# Tuning a minibinder against the methyltransferase RlmH

The target is ribosomal RNA large subunit methyltransferase H (RlmH): MQNIDLICIGKMNAKYFAEGVAEYQKRLAAFAAFRIIELPEEKIEEKNASDAVVKKALDKEGKAILSNVRKGAAIVAMCIEGRQISSDELAQFLADRANSGAGDVAFVIGSSHGLSDEVKKAAALRFSMGRITMPHQLARLVLTEQIYRACTINAGMKYHK

The starting design is a helical minibinder of 69 residues: GREEAERAVRRFRELRRRAERGEASAAEMEEGARNAVRVWVYLRFNEIEDEPLLKEVVETLIFLDARLQ

Modelled complex:
Amino acid sequence: MQNIDLICIGKMNAKYFAEGVAEYQKRLAAFAAFRIIELPEEKIEEKNASDAVVKKALDKEGKAILSNVRKGAAIVAMCIEGRQISSDELAQFLADRANSGAGDVAFVIGSSHGLSDEVKKAAALRFSMGRITMPHQLARLVLTEQIYRACTINAGMKYHK
Amino acid sequence: GREEAERAVRRFRELRRRAERGEASAAEMEEGARNAVRVWVYLRFNEIEDEPLLKEVVETLIFLDARLQ
């Protein structure tokens, strides 16, 4: 069974979003070894959030992300400048990884400030869910649903069709 | 099912209106958000293409979550 990790900067403390994520996580167990890894968000002082301060925080978060990626796993980095891809395209990406010798995948969601350049450069795929900003915890729910949908496509289920 | 989703729509709309008027407690706003998530899950799981409702659900979640943070 393919390992699929969702690595997130920050905690999911909104019970309404957590409940939604849990619904899809339960369903994902039929298709993948799916787990969510929450990593600490670096604190940035609002008064003095220069580009350099933000970059330093993102770099530290990025190192934590990369240290939690399974060896050989393909990284999918969630970023606004990434590709907007169809559910079929995501399903194909997961299937291609599952057919390789190192089929594990790590989806990564950064803080409200985004992801480090290091994480983005390491990514096998930069994935965008749209050009609009959404709350971080809502983005987790949306991504979890998209992963579920891709898995059902690969299993040949009617969910997508 | 469908009836539960329809009740959740009515409930999150009611609680959003009260929150807009400053008349909703944190617990009521959480209930509204929970109902909005339930509607979102229902629509996506059943592949219901109701773009106006999906937009309303997302906007409601953004509104209530901002006030609950």

The site is mostly helical. The target's Tyr16, Phe17, Tyr24, Leu141 and Val142 offer a hydrophobic surface, accompanied by charged Glu19, Arg27, Glu145 and Arg149. The binder meets it mainly through helices 2 and 3.

All structures and effects on binding here are computed, not measured. Each trial mutates the best design so far and is compared with it.

## Trial 1: W40F

W40F comes out behind in the prediction. In helix 2, binder Trp40 lies against target Tyr24, Leu141, Val142 and Glu145. The smaller ring loses target Val142, and contacts shift elsewhere, suggesting a poorer fit in this background.

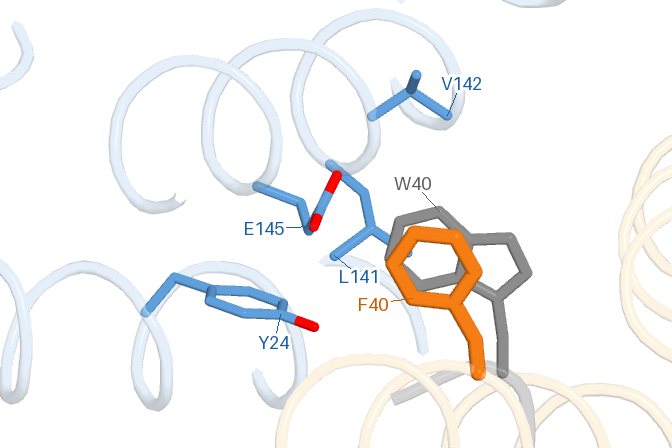
W40F with target Tyr24, Leu141, Val142 and Glu145 (old side chain gray, new one orange, target residues blue). Dashes in these pictures mark polar contacts in a single prediction; a bond that most other predictions lack is treated as absent in the text.

## Trial 2: W40F and E47R

Together, W40F and E47R are expected to hurt badly. Binder Phe40 now misses target Tyr24. In the binder's loop, Arg47 still touches target Tyr159 but brings positive charge near target Arg149, a possible source of repulsion.

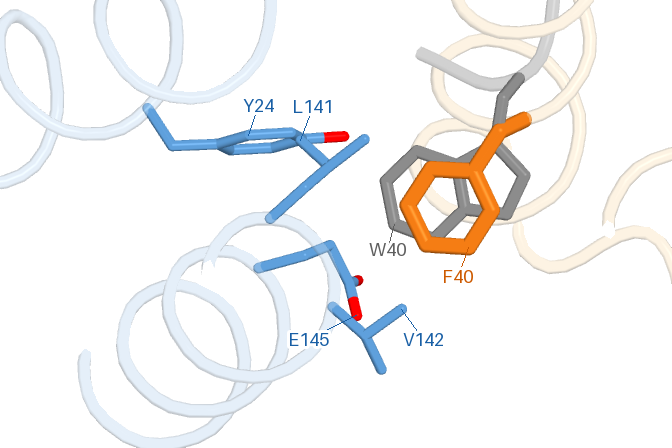
W40F beside target Tyr24, Leu141, Val142 and Glu145.

## Trial 3: R34Y and L61Y

R34Y with L61Y is predicted to be very harmful. Binder Arg34 rested on target Glu19, and binder Leu61, in helix 3, on target Phe17. The variant cannot be placed reliably, so its contacts are unknown.

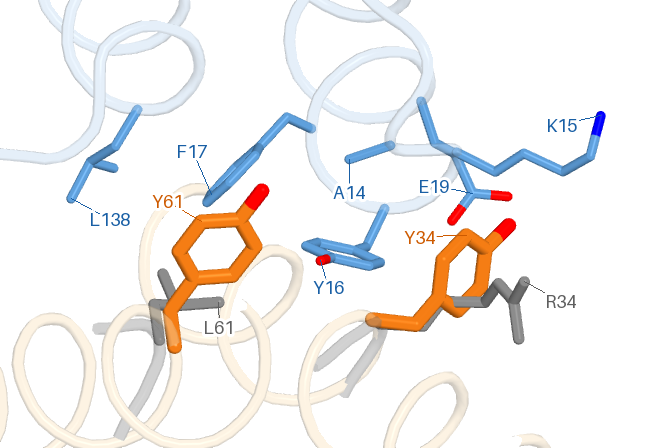
R34Y and L61Y laid onto the earlier pose, near target Phe17 and Glu19.

## Trial 4: W40F, V41I and E47R

W40F, V41I and E47R come out ahead in the prediction, and all three carry forward. Only V41I separates this design from trial 2, so it accounts for the turnaround. Binder Ile41, in helix 2, keeps valine's contact with target Tyr24 and also reaches target Glu23. Its extra carbon may compensate for the smaller ring next door.

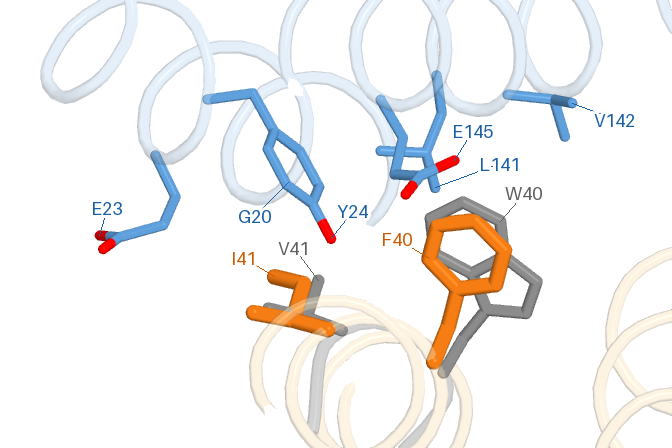
W40F and V41I with target Glu23, Tyr24 and Leu141.

## Trial 5: F40L, F45H and L68F

Combining F40L, F45H and L68F is expected to hurt greatly. Besides replacing Phe40, this alters binder Phe45, which lay against target Arg27 and Tyr148, and binder Leu68, which touched target Tyr16. No dependable complex emerges to show which mutation matters.

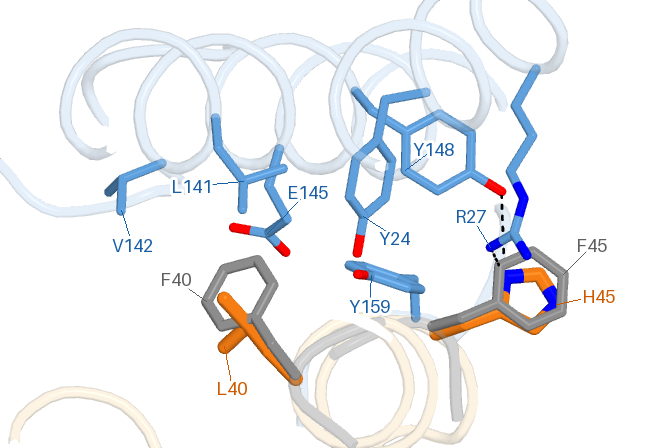
F45H and F40L with target Arg27, Leu141 and Tyr148.

## Trial 6: E30L and F40M

The prediction puts E30L with F40M behind. In helix 2, binder Leu30 settles against target Tyr16, which glutamate only grazed, but binder Met40 loses target Glu145. A flexible chain may fill this spot less well than a ring, though neither mutation is tested alone.

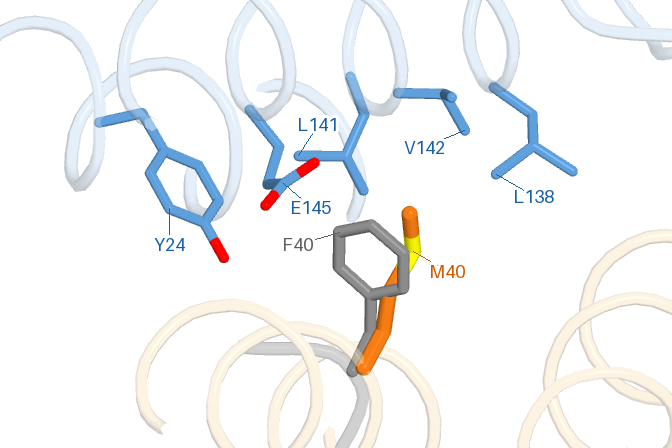
F40M with target Leu141, Val142 and Glu145.

## Trial 7: E20R and D65H

E20R and D65H are predicted to be helpful, and both are kept. Binder position 20, in helix 1, has no lasting target contact before or after. In helix 3, binder His65 preserves aspartate's hydrogen bond to target Tyr16 and contact with Phe17, while its other packing moves from target Tyr16 to Pro135. A largely neutral ring may suit these nonpolar neighbours better than a carboxylate, but the gain belongs to the pair.

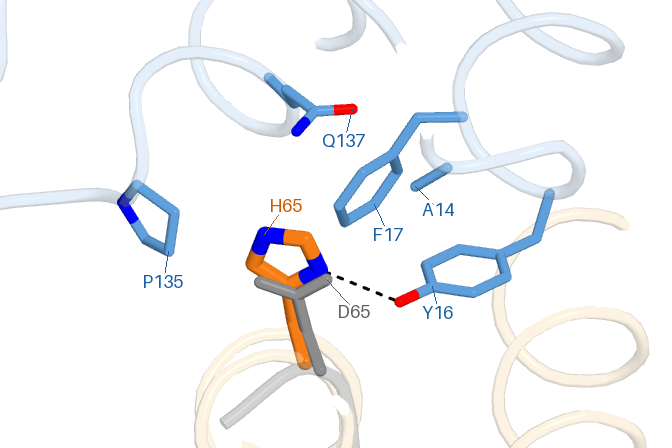
D65H with target Tyr16, Phe17 and Pro135.

## Trial 8: V37Y and L61Y

V37Y plus L61Y falls far behind in the prediction. Binder Val37, in helix 2, nestled among target Tyr16, Phe17 and Leu141, while binder Leu61 met target Phe17 and Leu138. Tyrosines may be too bulky here, although the model is too uncertain to show it.

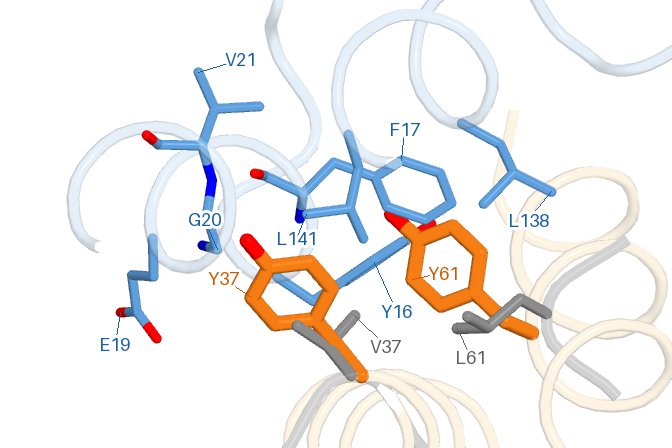
V37Y and L61Y laid onto the earlier pose, near target Phe17, Leu138 and Leu141.

## Trial 9: F40M, E49D and L61Q

F40M, E49D and L61Q are expected to hurt severely. Binder Glu49, in the loop, only brushed target Arg149, whereas binder Phe40 and Leu61 covered hydrophobic surface. Disturbed packing is a plausible cause, but there is no trustworthy pose to inspect.

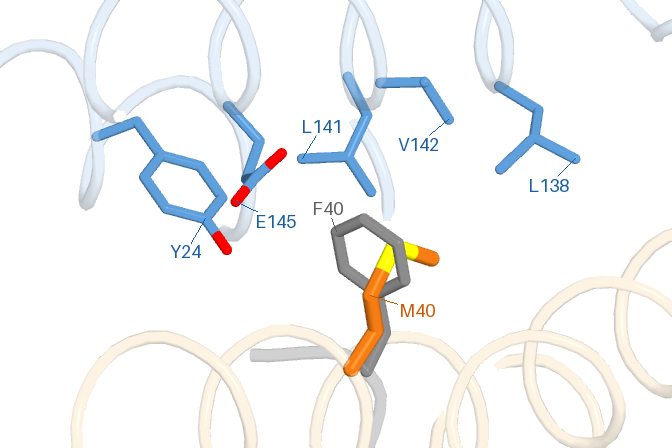
F40M among target Tyr24, Leu141 and Val142.

## Trial 10: F40H and R44Y

The pair F40H and R44Y is predicted to be very harmful, with no clear docking position. Binder Arg44, in helix 2, formed a salt bridge with target Glu145 and a backbone hydrogen bond with target Arg149. Tyrosine cannot supply that charge, and histidine makes binder position 40 more polar. Either could matter.

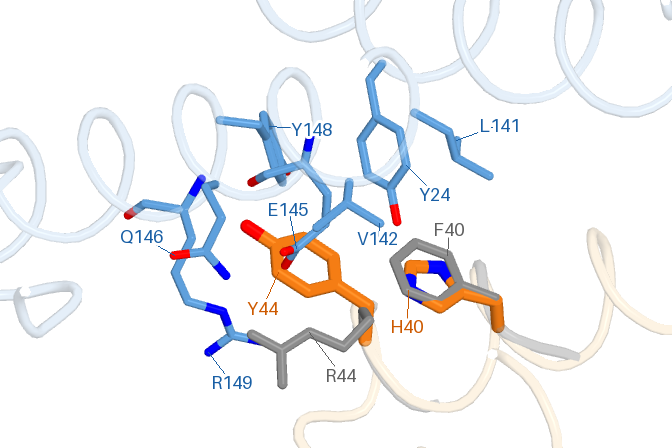
R44Y and F40H laid onto the earlier pose, near target Leu141, Glu145 and Arg149.

## Trial 11: L61E

On its own, L61E lands far behind in the prediction. The binder no longer docks convincingly, probably because a carboxylate is costly to bury against target Phe17 and Leu138, where leucine sat.

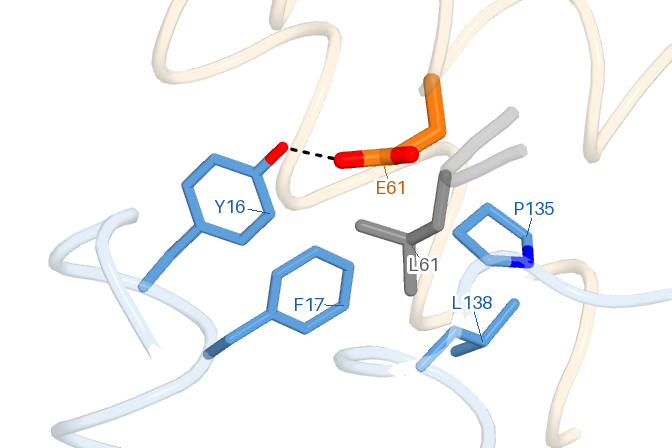
L61E with target Phe17 and Leu138.

## Trial 12: R34S, F40L and I41L

R34S, F40L and I41L are expected to hurt a great deal. Binder Leu41 retains target Tyr24, but binder Ser34 only skims target Tyr16, and binder Leu40 hardly reaches target Leu141, losing Val142 and Glu145 altogether. Thinner packing along helix 2 is a likely explanation.

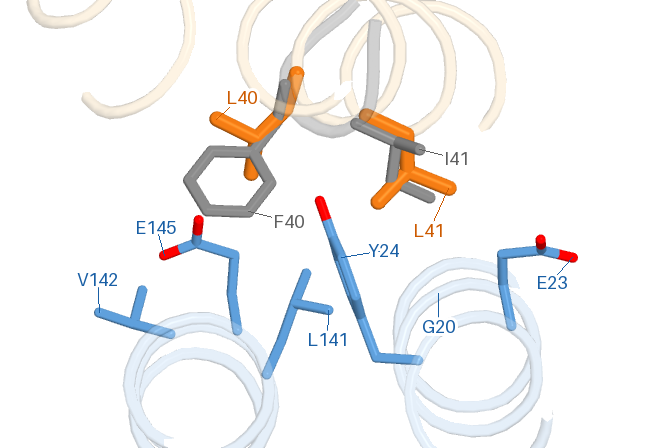
F40L and I41L with target Tyr24, Leu141 and Val142.

## Trial 13: V37Q and F45W

V37Q with F45W is predicted to do substantial harm. Glutamine brings a polar group to binder Val37's hydrophobic niche, and tryptophan adds bulk where binder Phe45 met target Tyr24, Arg27 and Tyr148. The pose is uncertain, and either mutation could be responsible.

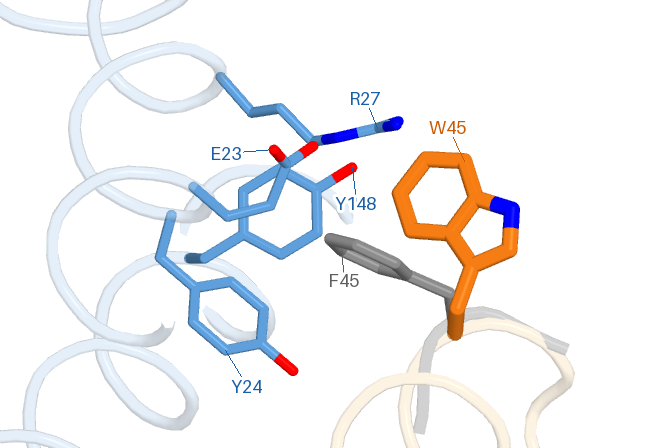
F45W laid onto the earlier pose, near target Tyr24, Arg27 and Tyr148.

## Trial 14: A33L, R44D and F45R

The prediction leaves A33L, R44D and F45R far behind, without a reliable complex. In the earlier arrangement, binder Asp44 would face target Glu145 and binder Arg45 would face target Arg27, both potentially repulsive pairings. Binder Leu33 might also crowd target Tyr16, which alanine already touched.

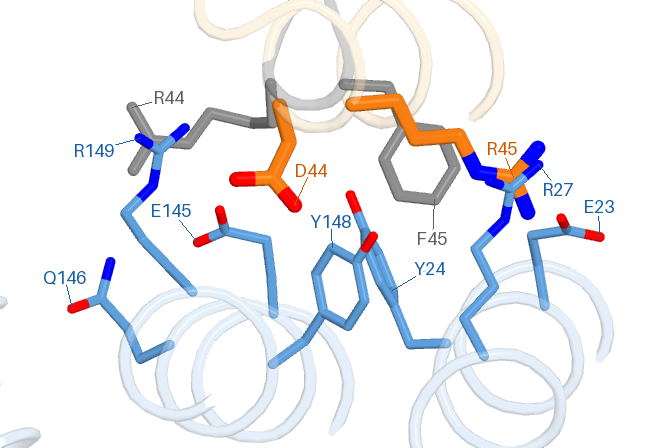
R44D and F45R laid onto the earlier pose, near target Arg27 and Glu145.

## Trial 15: I62L

I62L is expected to hurt sharply. In helix 3, binder Leu62 keeps target Leu138 and adds Pro135, while binder Leu61 loses its own contact with target Leu138. Moving the side chain's branch may disturb its neighbour, but such modest shifts do not explain the size of the drop.

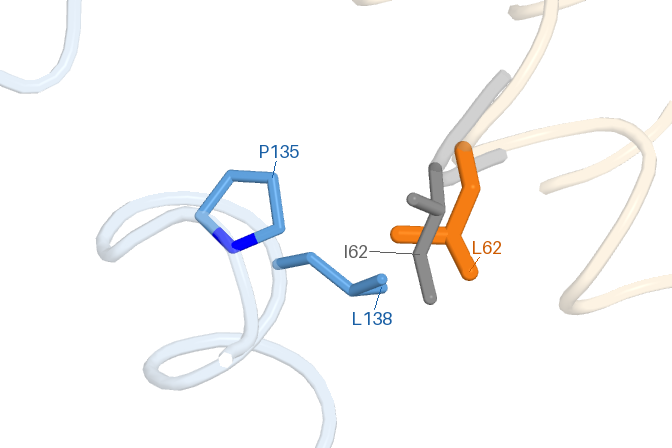
I62L with target Pro135 and Leu138.

## Trial 16: F45V

F45V comes out ahead in the prediction and is carried forward. Binder Val45 still touches target Arg27 but gives up Tyr24 and Tyr148, while binder Ile41 gains target Gly20. The smaller side chain may let helix 2 settle more comfortably, even with less contact of its own.

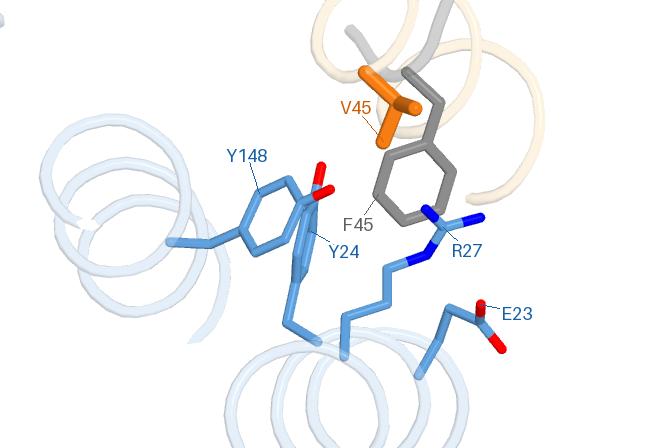
F45V with target Tyr24, Arg27 and Tyr148.

## Trial 17: I41L and L61K

Pairing I41L with L61K is predicted to be very harmful and leaves the binder's placement unresolved. Binder Ile41 fitted against target Gly20, Glu23 and Tyr24, and leucine changes that shape. Lysine would bring charge to target Phe17 and Leu138, possibly repeating the problem of trial 11.

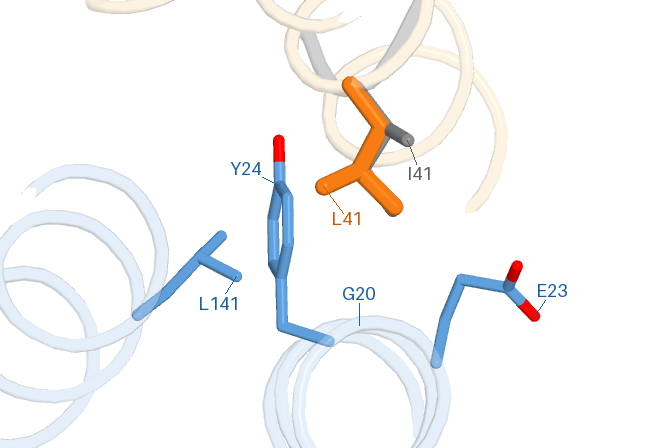
I41L laid onto the earlier pose, near target Gly20, Glu23 and Tyr24.

## Trial 18: I41V

I41V is predicted to be harmless but no real gain, so Ile41 stays. Binder Val41 loses target Gly20 and Glu23 but keeps Tyr24, which binder Val45 now touches too, perhaps compensating. Isoleucine's advantage in trial 4 thus appears to depend on the surrounding sequence.

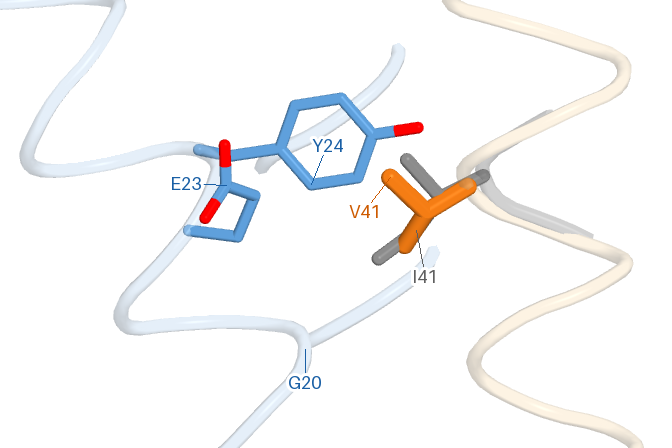
I41V with target Gly20, Glu23 and Tyr24.

## Trial 19: R38E, R47M and L68Y

R38E, R47M and L68Y come out far behind in the prediction. In helix 2, binder Glu38 forfeits arginine's salt bridge to target Glu19. Binder Met47 keeps target Tyr159 but loses a hydrogen bond to target Thr152, and binder Arg44's backbone hydrogen bond to target Arg149 disappears. These losses seem to outweigh both the removal of positive charge near target Arg149 and binder Tyr68's added contact with target Ala14.

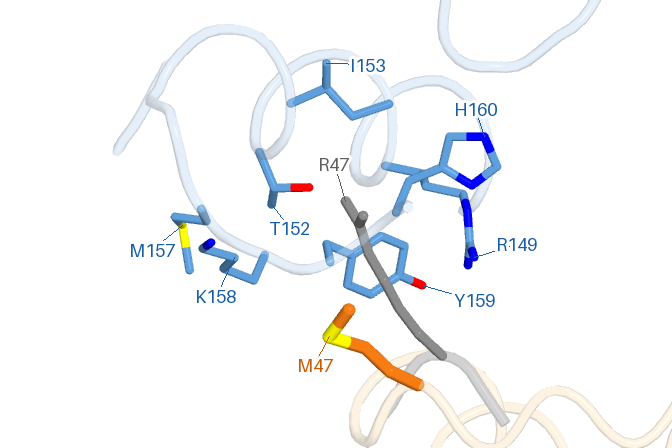
R47M with target Arg149, Thr152 and Tyr159.

## What this target wants from a binder

The overall best is the design from trial 16. It carries E20R, W40F, V41I, F45V, E47R and D65H, comes out far ahead of the start in the prediction, and has a confidently modelled interface.

Its sequence is: GREEAERAVRRFRELRRRARRGEASAAEMEEGARNAVRVFIYLRVNRIEDEPLLKEVVETLIFLHARLQ

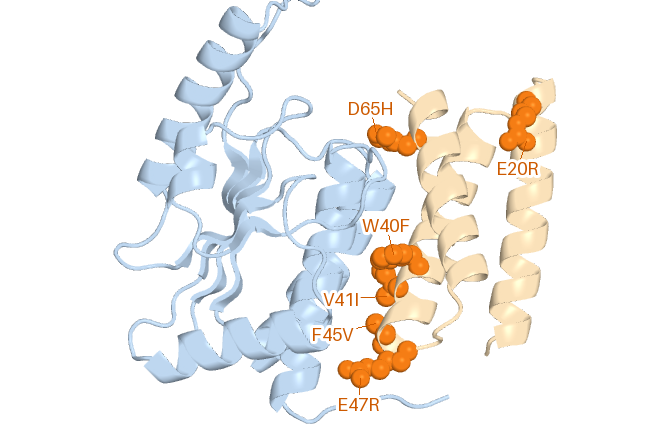
The final complex, with the target pale blue, the binder pale orange and side chains that differ from the start as orange spheres.

The predictions favor a closely fitted hydrophobic centre. Binder Leu61 and Ile62 cover target Phe17 and Leu138, and single mutations argue against glutamate at 61 and even leucine at 62. Every variant replacing Leu61 or Val37 fares much worse, though most carry other mutations too.

Binder position 40 appears to prefer a hydrophobic aromatic ring against target Leu141, with phenylalanine advancing only in combination. Binder position 41 accepts isoleucine or valine in the final background, and at 45 valine beats phenylalanine.

Around this centre, the favored design pairs binder Arg44 with target Glu145, binder Arg34 and Arg38 with target Glu19, and binder Glu49 with target Arg149. Binder His65 and Arg47 form hydrogen bonds with target Tyr16 and Thr152, respectively, although none of these polar residues is tested alone.

Overall, the predictions favor keeping these polar partners and avoiding reversed charges at binder positions 38 and 44, flexible chains at 40, and bulky or polar side chains at 37 and 61.